The target is a plasmid stabilization system protein from Haliscomenobacter.

Target sequence: MANSYQIVVTPRAEQKLEDIVFYVKENASEETAEKVRKGILETIKSLAKMPTAHPLVPEISTEQVVFRRIMKWSYRIIYTIKENELTVVVVEINHEKEDLEKLKGVIL

Starting nanobody, numbered sequentially: EVQLVESGGGLVQPGGSLRLSCTTSTSNKTILRMGWYRQAPGKQRELVASINILDVIKYADSMKGRFTISRDNARNTVFLEMNNLTTEDTAVYYCNAEAYRFGRPVKDYWGQGTQVTVSS

Predicted structure:
Amino acid sequence: MANSYQIVVTPRAEQKLEDIVFYVKENASEETAEKVRKGILETIKSLAKMPTAHPLVPEISTEQVVFRRIMKWSYRIIYTIKENELTVVVVEINHEKEDLEKLKGVIL
Amino acid sequence: EVQLVESGGGLVQPGGSLRLSCTTSTSNKTILRMGWYRQAPGKQRELVASINILDVIKYADSMKGRFTISRDNARNTVFLEMNNLTTEDTAVYYCNAEAYRFGRPVKDYWGQGTQVTVSS
């Protein structure tokens, strides 16, 4: 049975998306920034289906909360799944080279 | 808007137990965190326990081991099970919800409060 998941983007993840978009606008163009925004949002939307299909992120996972990630270009989209609520919670969006250890205690 | 309905307060003898519940309703906001605060006469409102959207739980140090917060899998009700109550637990207990809609600021919502009285 293929479930469709609701998607929640946390205030932190929303801010991180806007920071990325602003950086791209300043360092490339407004057109490129909007392409990046659209691509990241479409990738987030894709998590409504089969969100378990993507790799775990053990570096920041705990016994209580397991995180996974999906990539769009060089950007990581980090999320967890509330299976009993059929809900994906996107908690972080960052560049693939950013240090994951800095996320402990700040996601949300 | 987020609406909060508390229940379960009342009068209980020392050593007794109570279970508080709080049901939220909203059509357009995500609940990021729910919790219980309490306020005794003449004191500041203080955290008792909270549970966030990731099911991470926090307890105030003084409640550790006596109180348990939980959430219904129907997903809009949070409970506080209070055991071994003493007169020091007498207070108005408030349900709190921190809620958010994408593109809007995070806001706190509060219930009207339910009185818990521990007395012989």

Every structure here is a model, and every gain, loss or tie is a computed estimate rather than a measurement.

## Mutant 1

Once I53G + F102S is made, the binder is predicted to grip the target far more loosely than the incumbent, the starting design. In CDR2, I53 rests against target V89 and L108, and its backbone hydrogen-bonds to target K82. In CDR3, F102 covers target V9 and E14. The mutant has no reliable placement, plausibly because glycine and serine strip nonpolar surface from both loops.

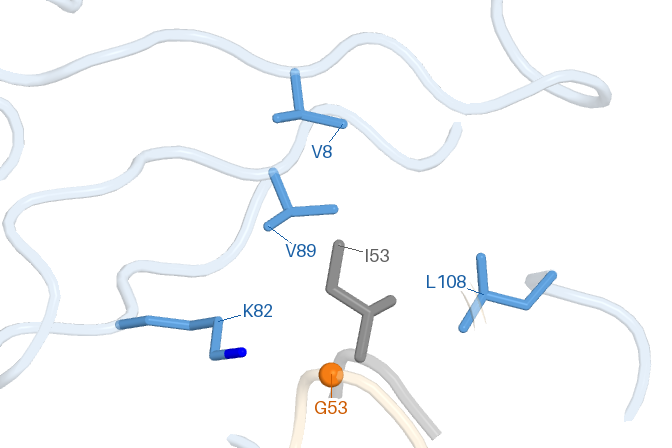
I53G on the earlier pose near target K82, V89 and L108, with the old side chain gray, the new one orange and the target's residues blue. These views use one predicted model apiece and draw its polar contacts as dashes; the text follows the consensus of the predictions, so the two can differ.

## Mutant 2

With V56I + F102P in place, predicted binding is much weaker than for the incumbent. Binder V56 in CDR2 only grazes target Q64 and V65, so isoleucine seems a modest change. Proline removes the ring lying on target V9 and E14 and constrains the CDR3 backbone. That makes it the likelier culprit, but no dependable complex emerges to check.

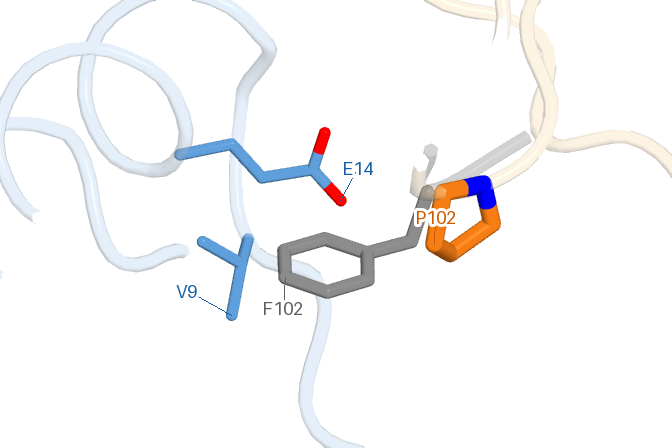
F102P beside target V9 and E14.

## Mutant 3

Under I53Y + F102N, the modelled interaction is strongly disfavoured, and the binding mode becomes uncertain. Tyrosine may be too bulky for the spot I53 fills against target V89 and L108. Asparagine puts a small polar amide where phenylalanine covered target V9, probably a poor trade.

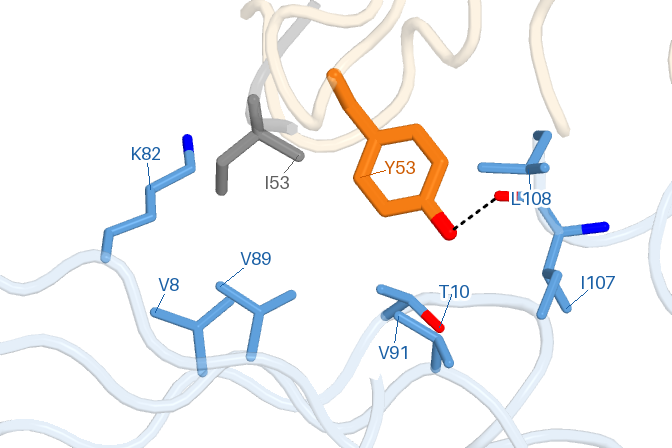
I53Y among target residues including K82, V89 and L108.

## Mutant 4

Against the incumbent, L54Y + G103N likely loses on predicted binding by a wide margin. Binder L54 in CDR2 nestles among target F67, V89, V91 and L108, a hydrophobic patch that tyrosine could overfill. Binder G103 in CDR3 hydrogen-bonds to target E14 through its backbone, perhaps using a conformation that glycine adopts most easily. The mutant cannot be placed with confidence.

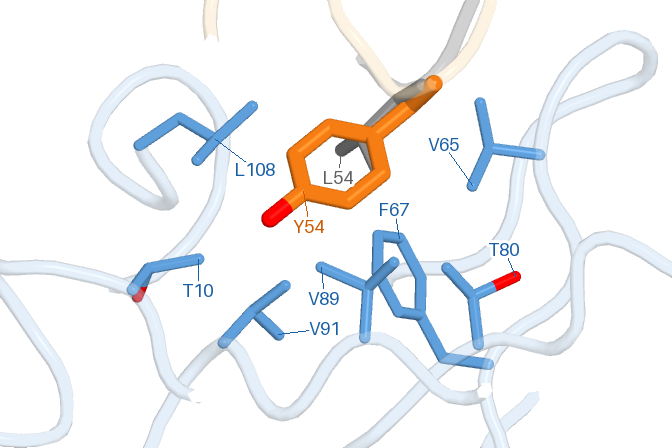
L54Y on the earlier pose, with target F67, V89, V91 and L108.

## Mutant 5

Taken as a whole, I53L + F102G + K107P may well bind far less tightly than the incumbent, and its modelled position is unreliable. Leucine keeps the greasy character of I53 but presents a different shape to target V89 and L108. Glycine gives up the F102 ring entirely. Binder K107 in CDR3 has no lasting target contact, though proline there could distort the loop.

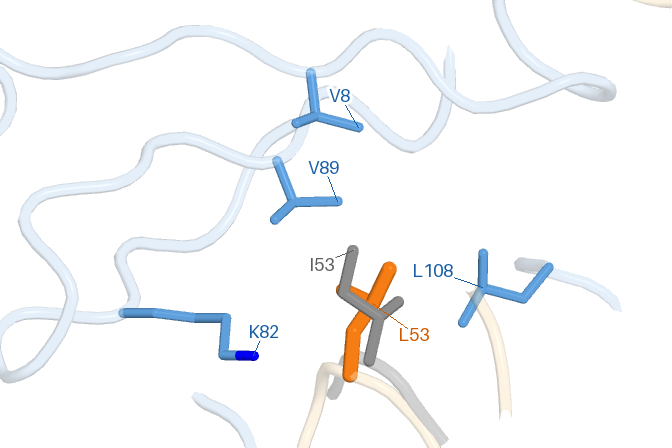
I53L on the earlier pose, near target K82, V89 and L108.

## Mutant 6

Once Y100K + F102Y is made, the binder is expected to hold the target more loosely than the incumbent does. Binder Y100 in CDR3 lies on target T10 and P11 and hydrogen-bonds to the backbone of target V9. Lysine replaces that flat ring with a flexible, charged chain, while F102Y adds a hydroxyl near a nonpolar valine. Either could hurt, and no convincing arrangement is found.

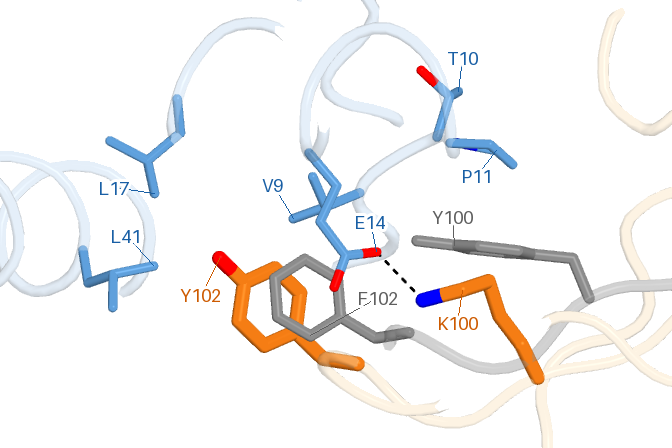
Y100K + F102Y with target V9, T10, P11 and E14.

## Mutant 7

With N52L + I53D + F102N in place, computed binding is far weaker than for the incumbent. Binder N52 in CDR2 only brushes target L108, so it has little contact to lose. The other substitutions put polar groups where I53 met target V89 and L108 and where F102 met target V9. Burying them would presumably be costly, although the model settles on no clear complex.

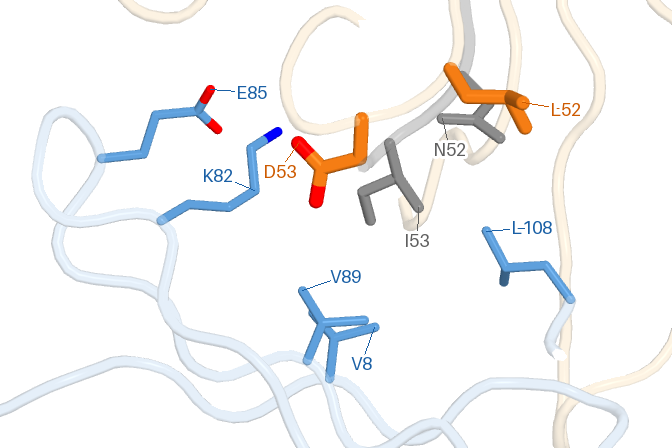
N52L + I53D on the earlier pose, near target K82, V89 and L108.

## Mutant 8

Under T30V + F102G, the predicted interaction is disfavoured. Binder T30 in CDR1 leans on target V8, and valine is similar in size but lacks the hydroxyl. Glycine again removes the side chain covering target V9 and E14. The placement is doubtful, as it has been for every F102 replacement so far, which suggests that the ring matters.

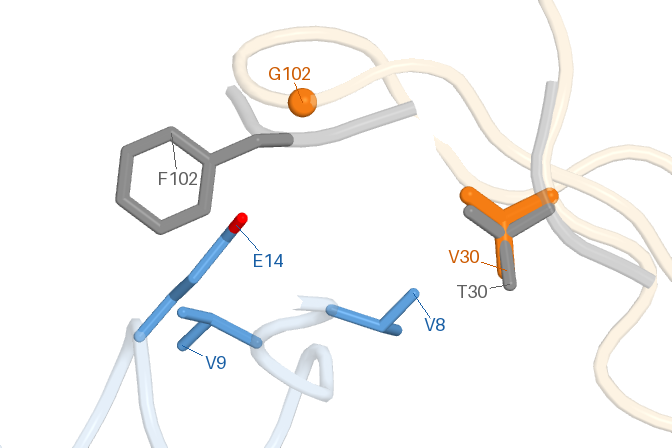
T30V + F102G with target V8, V9 and E14.

## Mutant 9

Against the incumbent, T30S + Y100F + R104S likely wins on predicted binding by a large margin, and it becomes the new incumbent. Binder F100 gives up the tyrosine's hydrogen bond to the target V9 backbone. It keeps contact with target T10 and P11 and now lies against V8 and V9 as well. A plain aromatic ring may suit this largely nonpolar stretch better than one carrying a hydroxyl.

Binder S30 still touches target V8, and CDR3 position 104 makes no sustained contact as either arginine or serine. Elsewhere, binder N52 settles against target L108. Y100F offers the most visible explanation, but the substitutions arrive together and share the credit.

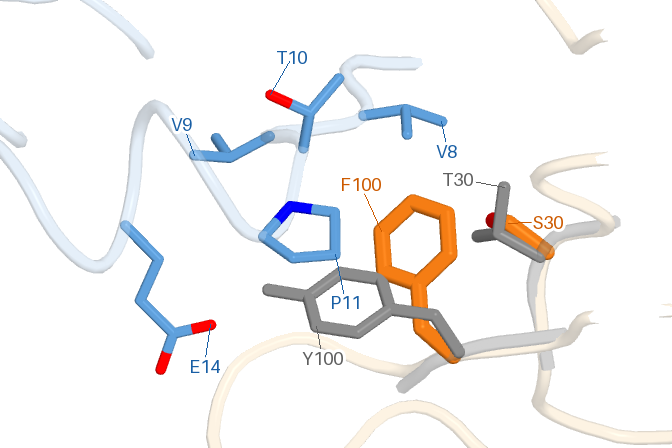
T30S + Y100F along target V8, V9, T10 and P11.

## Mutant 10

Taken as a pair, I53L + F100R may well bind much less tightly than the new incumbent, with no trustworthy model of the complex. Arginine brings a charge to the surface that F100 covers, from target V8 to P11, and seems as poorly suited as lysine. Leucine may also fit target V89 and L108 less neatly than isoleucine does.

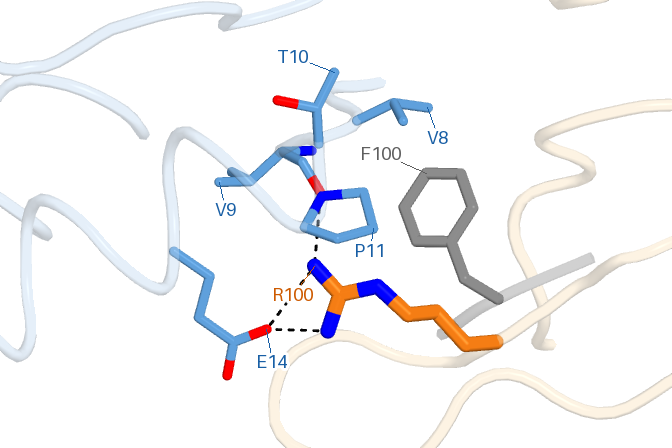
F100R beside target V8, V9, T10 and P11.

## Mutant 11

Once F100Y + F102R is made, the predicted grip is far looser than the incumbent's. The binder adopts a different pose. Its Y100 leaves the V8 to P11 stretch for target Q15, E18 and D19, hydrogen-bonding to D19, and its R102 trades target V9 and E14 for D19. The acidic surface may attract arginine, but these new contacts apparently do not make up for the old ones.

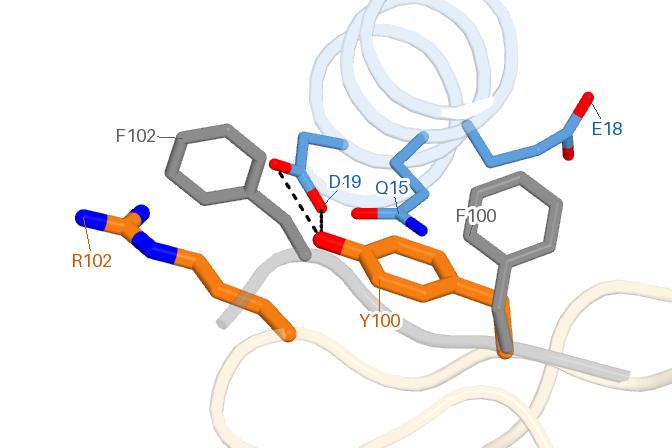
F100Y + F102R near target Q15, E18 and D19, with the old binder laid onto the new pose.

## Mutant 12

With N52T + L54Q in place, modelled binding is much weaker than for the incumbent, and the docking is ambiguous. Threonine puts a branched side chain where binder N52 meets target L108. Glutamine is roughly leucine's size, but its amide would probably find few hydrogen-bond partners among target F67, V89, V91 and L108.

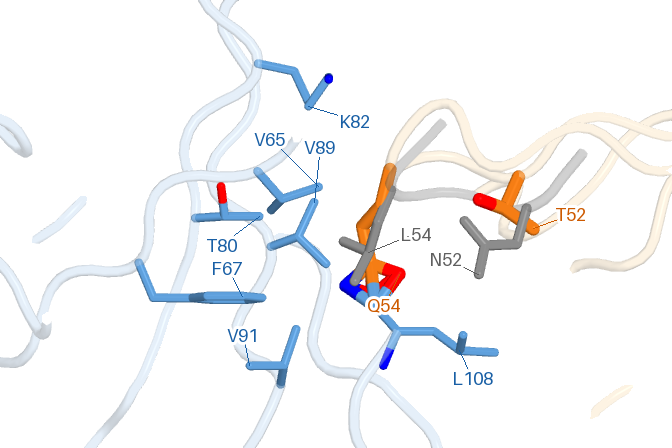
N52T + L54Q with target F67, V89, V91 and L108.

## Mutant 13

Under I53V + L54F, the computed interaction is heavily disfavoured. Both residues stay hydrophobic, yet no credible complex results. Valine shortens the reach toward target V89 and L108, while phenylalanine needs more room beside target F67 and V91. The inference is that this patch selects for shape as well as greasiness.

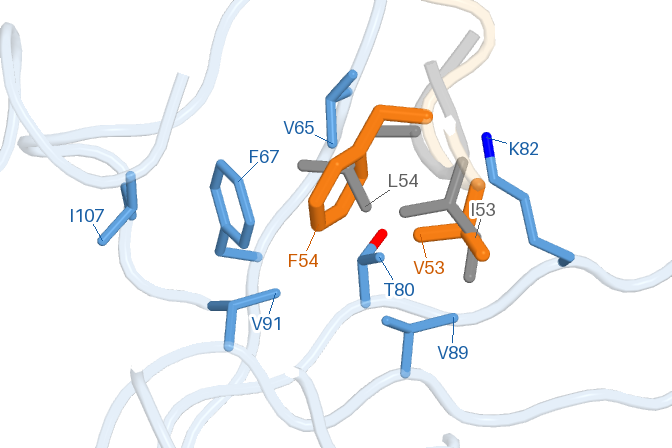
I53V + L54F with target F67, K82, V89 and V91.

## Mutant 14

Against the incumbent, K29L + M34V likely wins on predicted binding, and both substitutions are carried forward. Neither CDR1 position holds a steady contact with the target before or after, so the contacts do not explain the gain. An effect on the binder's own loop shape is possible.

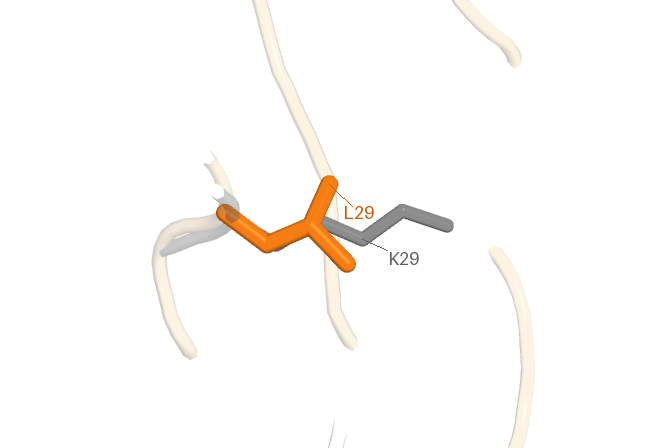
K29L, with no target residue close enough to be drawn.

## Mutant 15

Taken together, N52D + I57P may well bind more tightly than the incumbent in the prediction, and this mutant takes over. Binder D52 keeps the contact with target L108, and aspartate preserves asparagine's shape in a way that leucine and threonine do not. Binder P57 just reaches target Q64, whereas I57 had no persistent contact. Proline might steady CDR2, but such small contact changes leave the cause open.

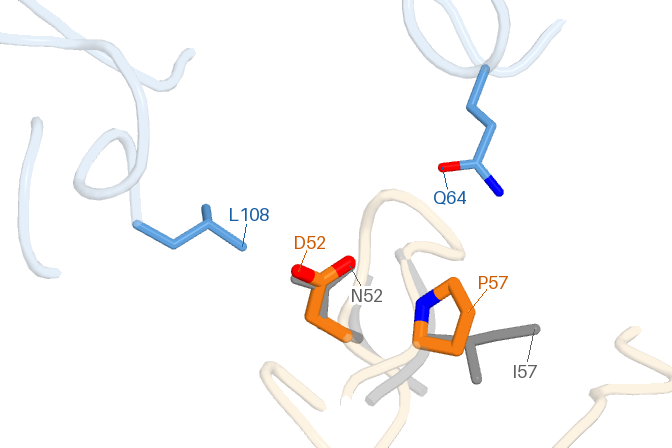
N52D + I57P with target Q64 and L108.

## Mutant 16

Once I53E + F100I + G103R is made, the binder is predicted to hold on far more loosely than the incumbent, which stays. Glutamate brings charge to target V89 and L108. Isoleucine removes the ring that now rests on target V8, T10 and P11. Arginine may disturb the backbone hydrogen bond from binder G103 to target E14. With no well-defined complex, these effects cannot be separated.

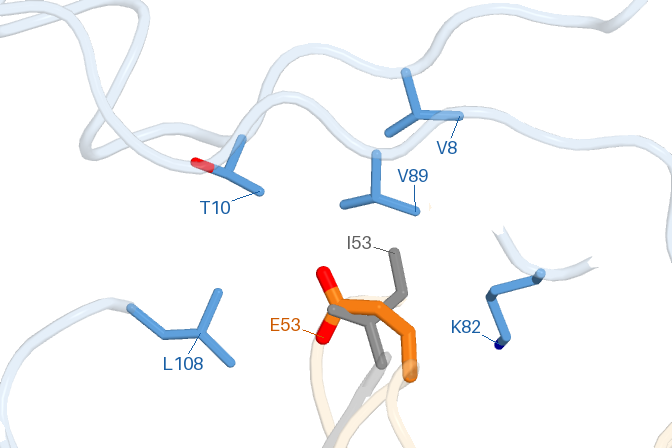
I53E on the earlier pose, near target K82, V89 and L108.

## What the predictions favour

The best design overall is mutant 15, which carries K29L + T30S + M34V + N52D + I57P + Y100F + R104S. It is predicted to bind far better than the start, with a confidently modelled interface.

Final sequence: EVQLVESGGGLVQPGGSLRLSCTTSTSNLSILRVGWYRQAPGKQRELVASIDILDVPKYADSMKGRFTISRDNARNTVFLEMNNLTTEDTAVYYCNAEAFRFGSPVKDYWGQGTQVTVSS

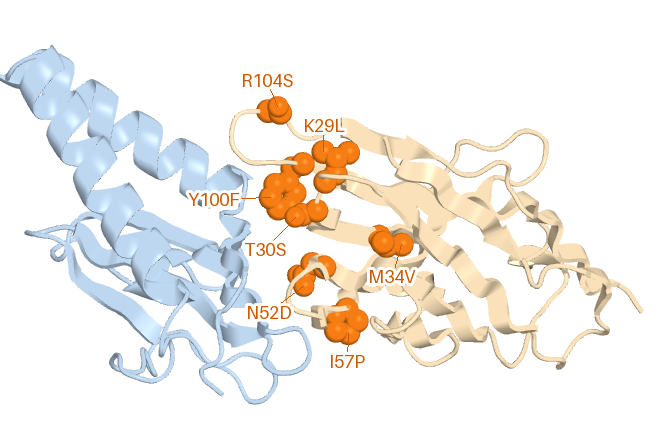
The final complex, with the target pale blue, the binder pale orange and side chains that differ from the start as orange spheres.

The predictions favour two hydrophobic anchors. In CDR2, binder I53 and L54 together cover target V65, F67, V89, V91 and L108, with D52 also against L108. These anchor positions appear to want exactly isoleucine and leucine. In CDR3, phenylalanine is favoured at both 100 and 102. Binder F100 lies on target V8, T10 and P11, and F102 on target V9, E14 and L41, while binder L32 and V106 also contact P11.

Polar contacts complete the interface. The binder's backbone hydrogen-bonds to target K82 at I53 and to target E14 at G103, where glycine seems worth keeping. Binder D55 forms a salt bridge with target K82, and framework N73 hydrogen-bonds to target E85. Like charges remain close, binder D55 to target E85 and binder R71 to target K82, and neither pairing is tested.

Every mutant that alters binder 53, 54, 102 or 103 is predicted to lose, though none changes one of these alone. The models therefore argue against shrinking, enlarging or reshaping those residues, and against putting charged or polar side chains at 53, 54, 100 or 102.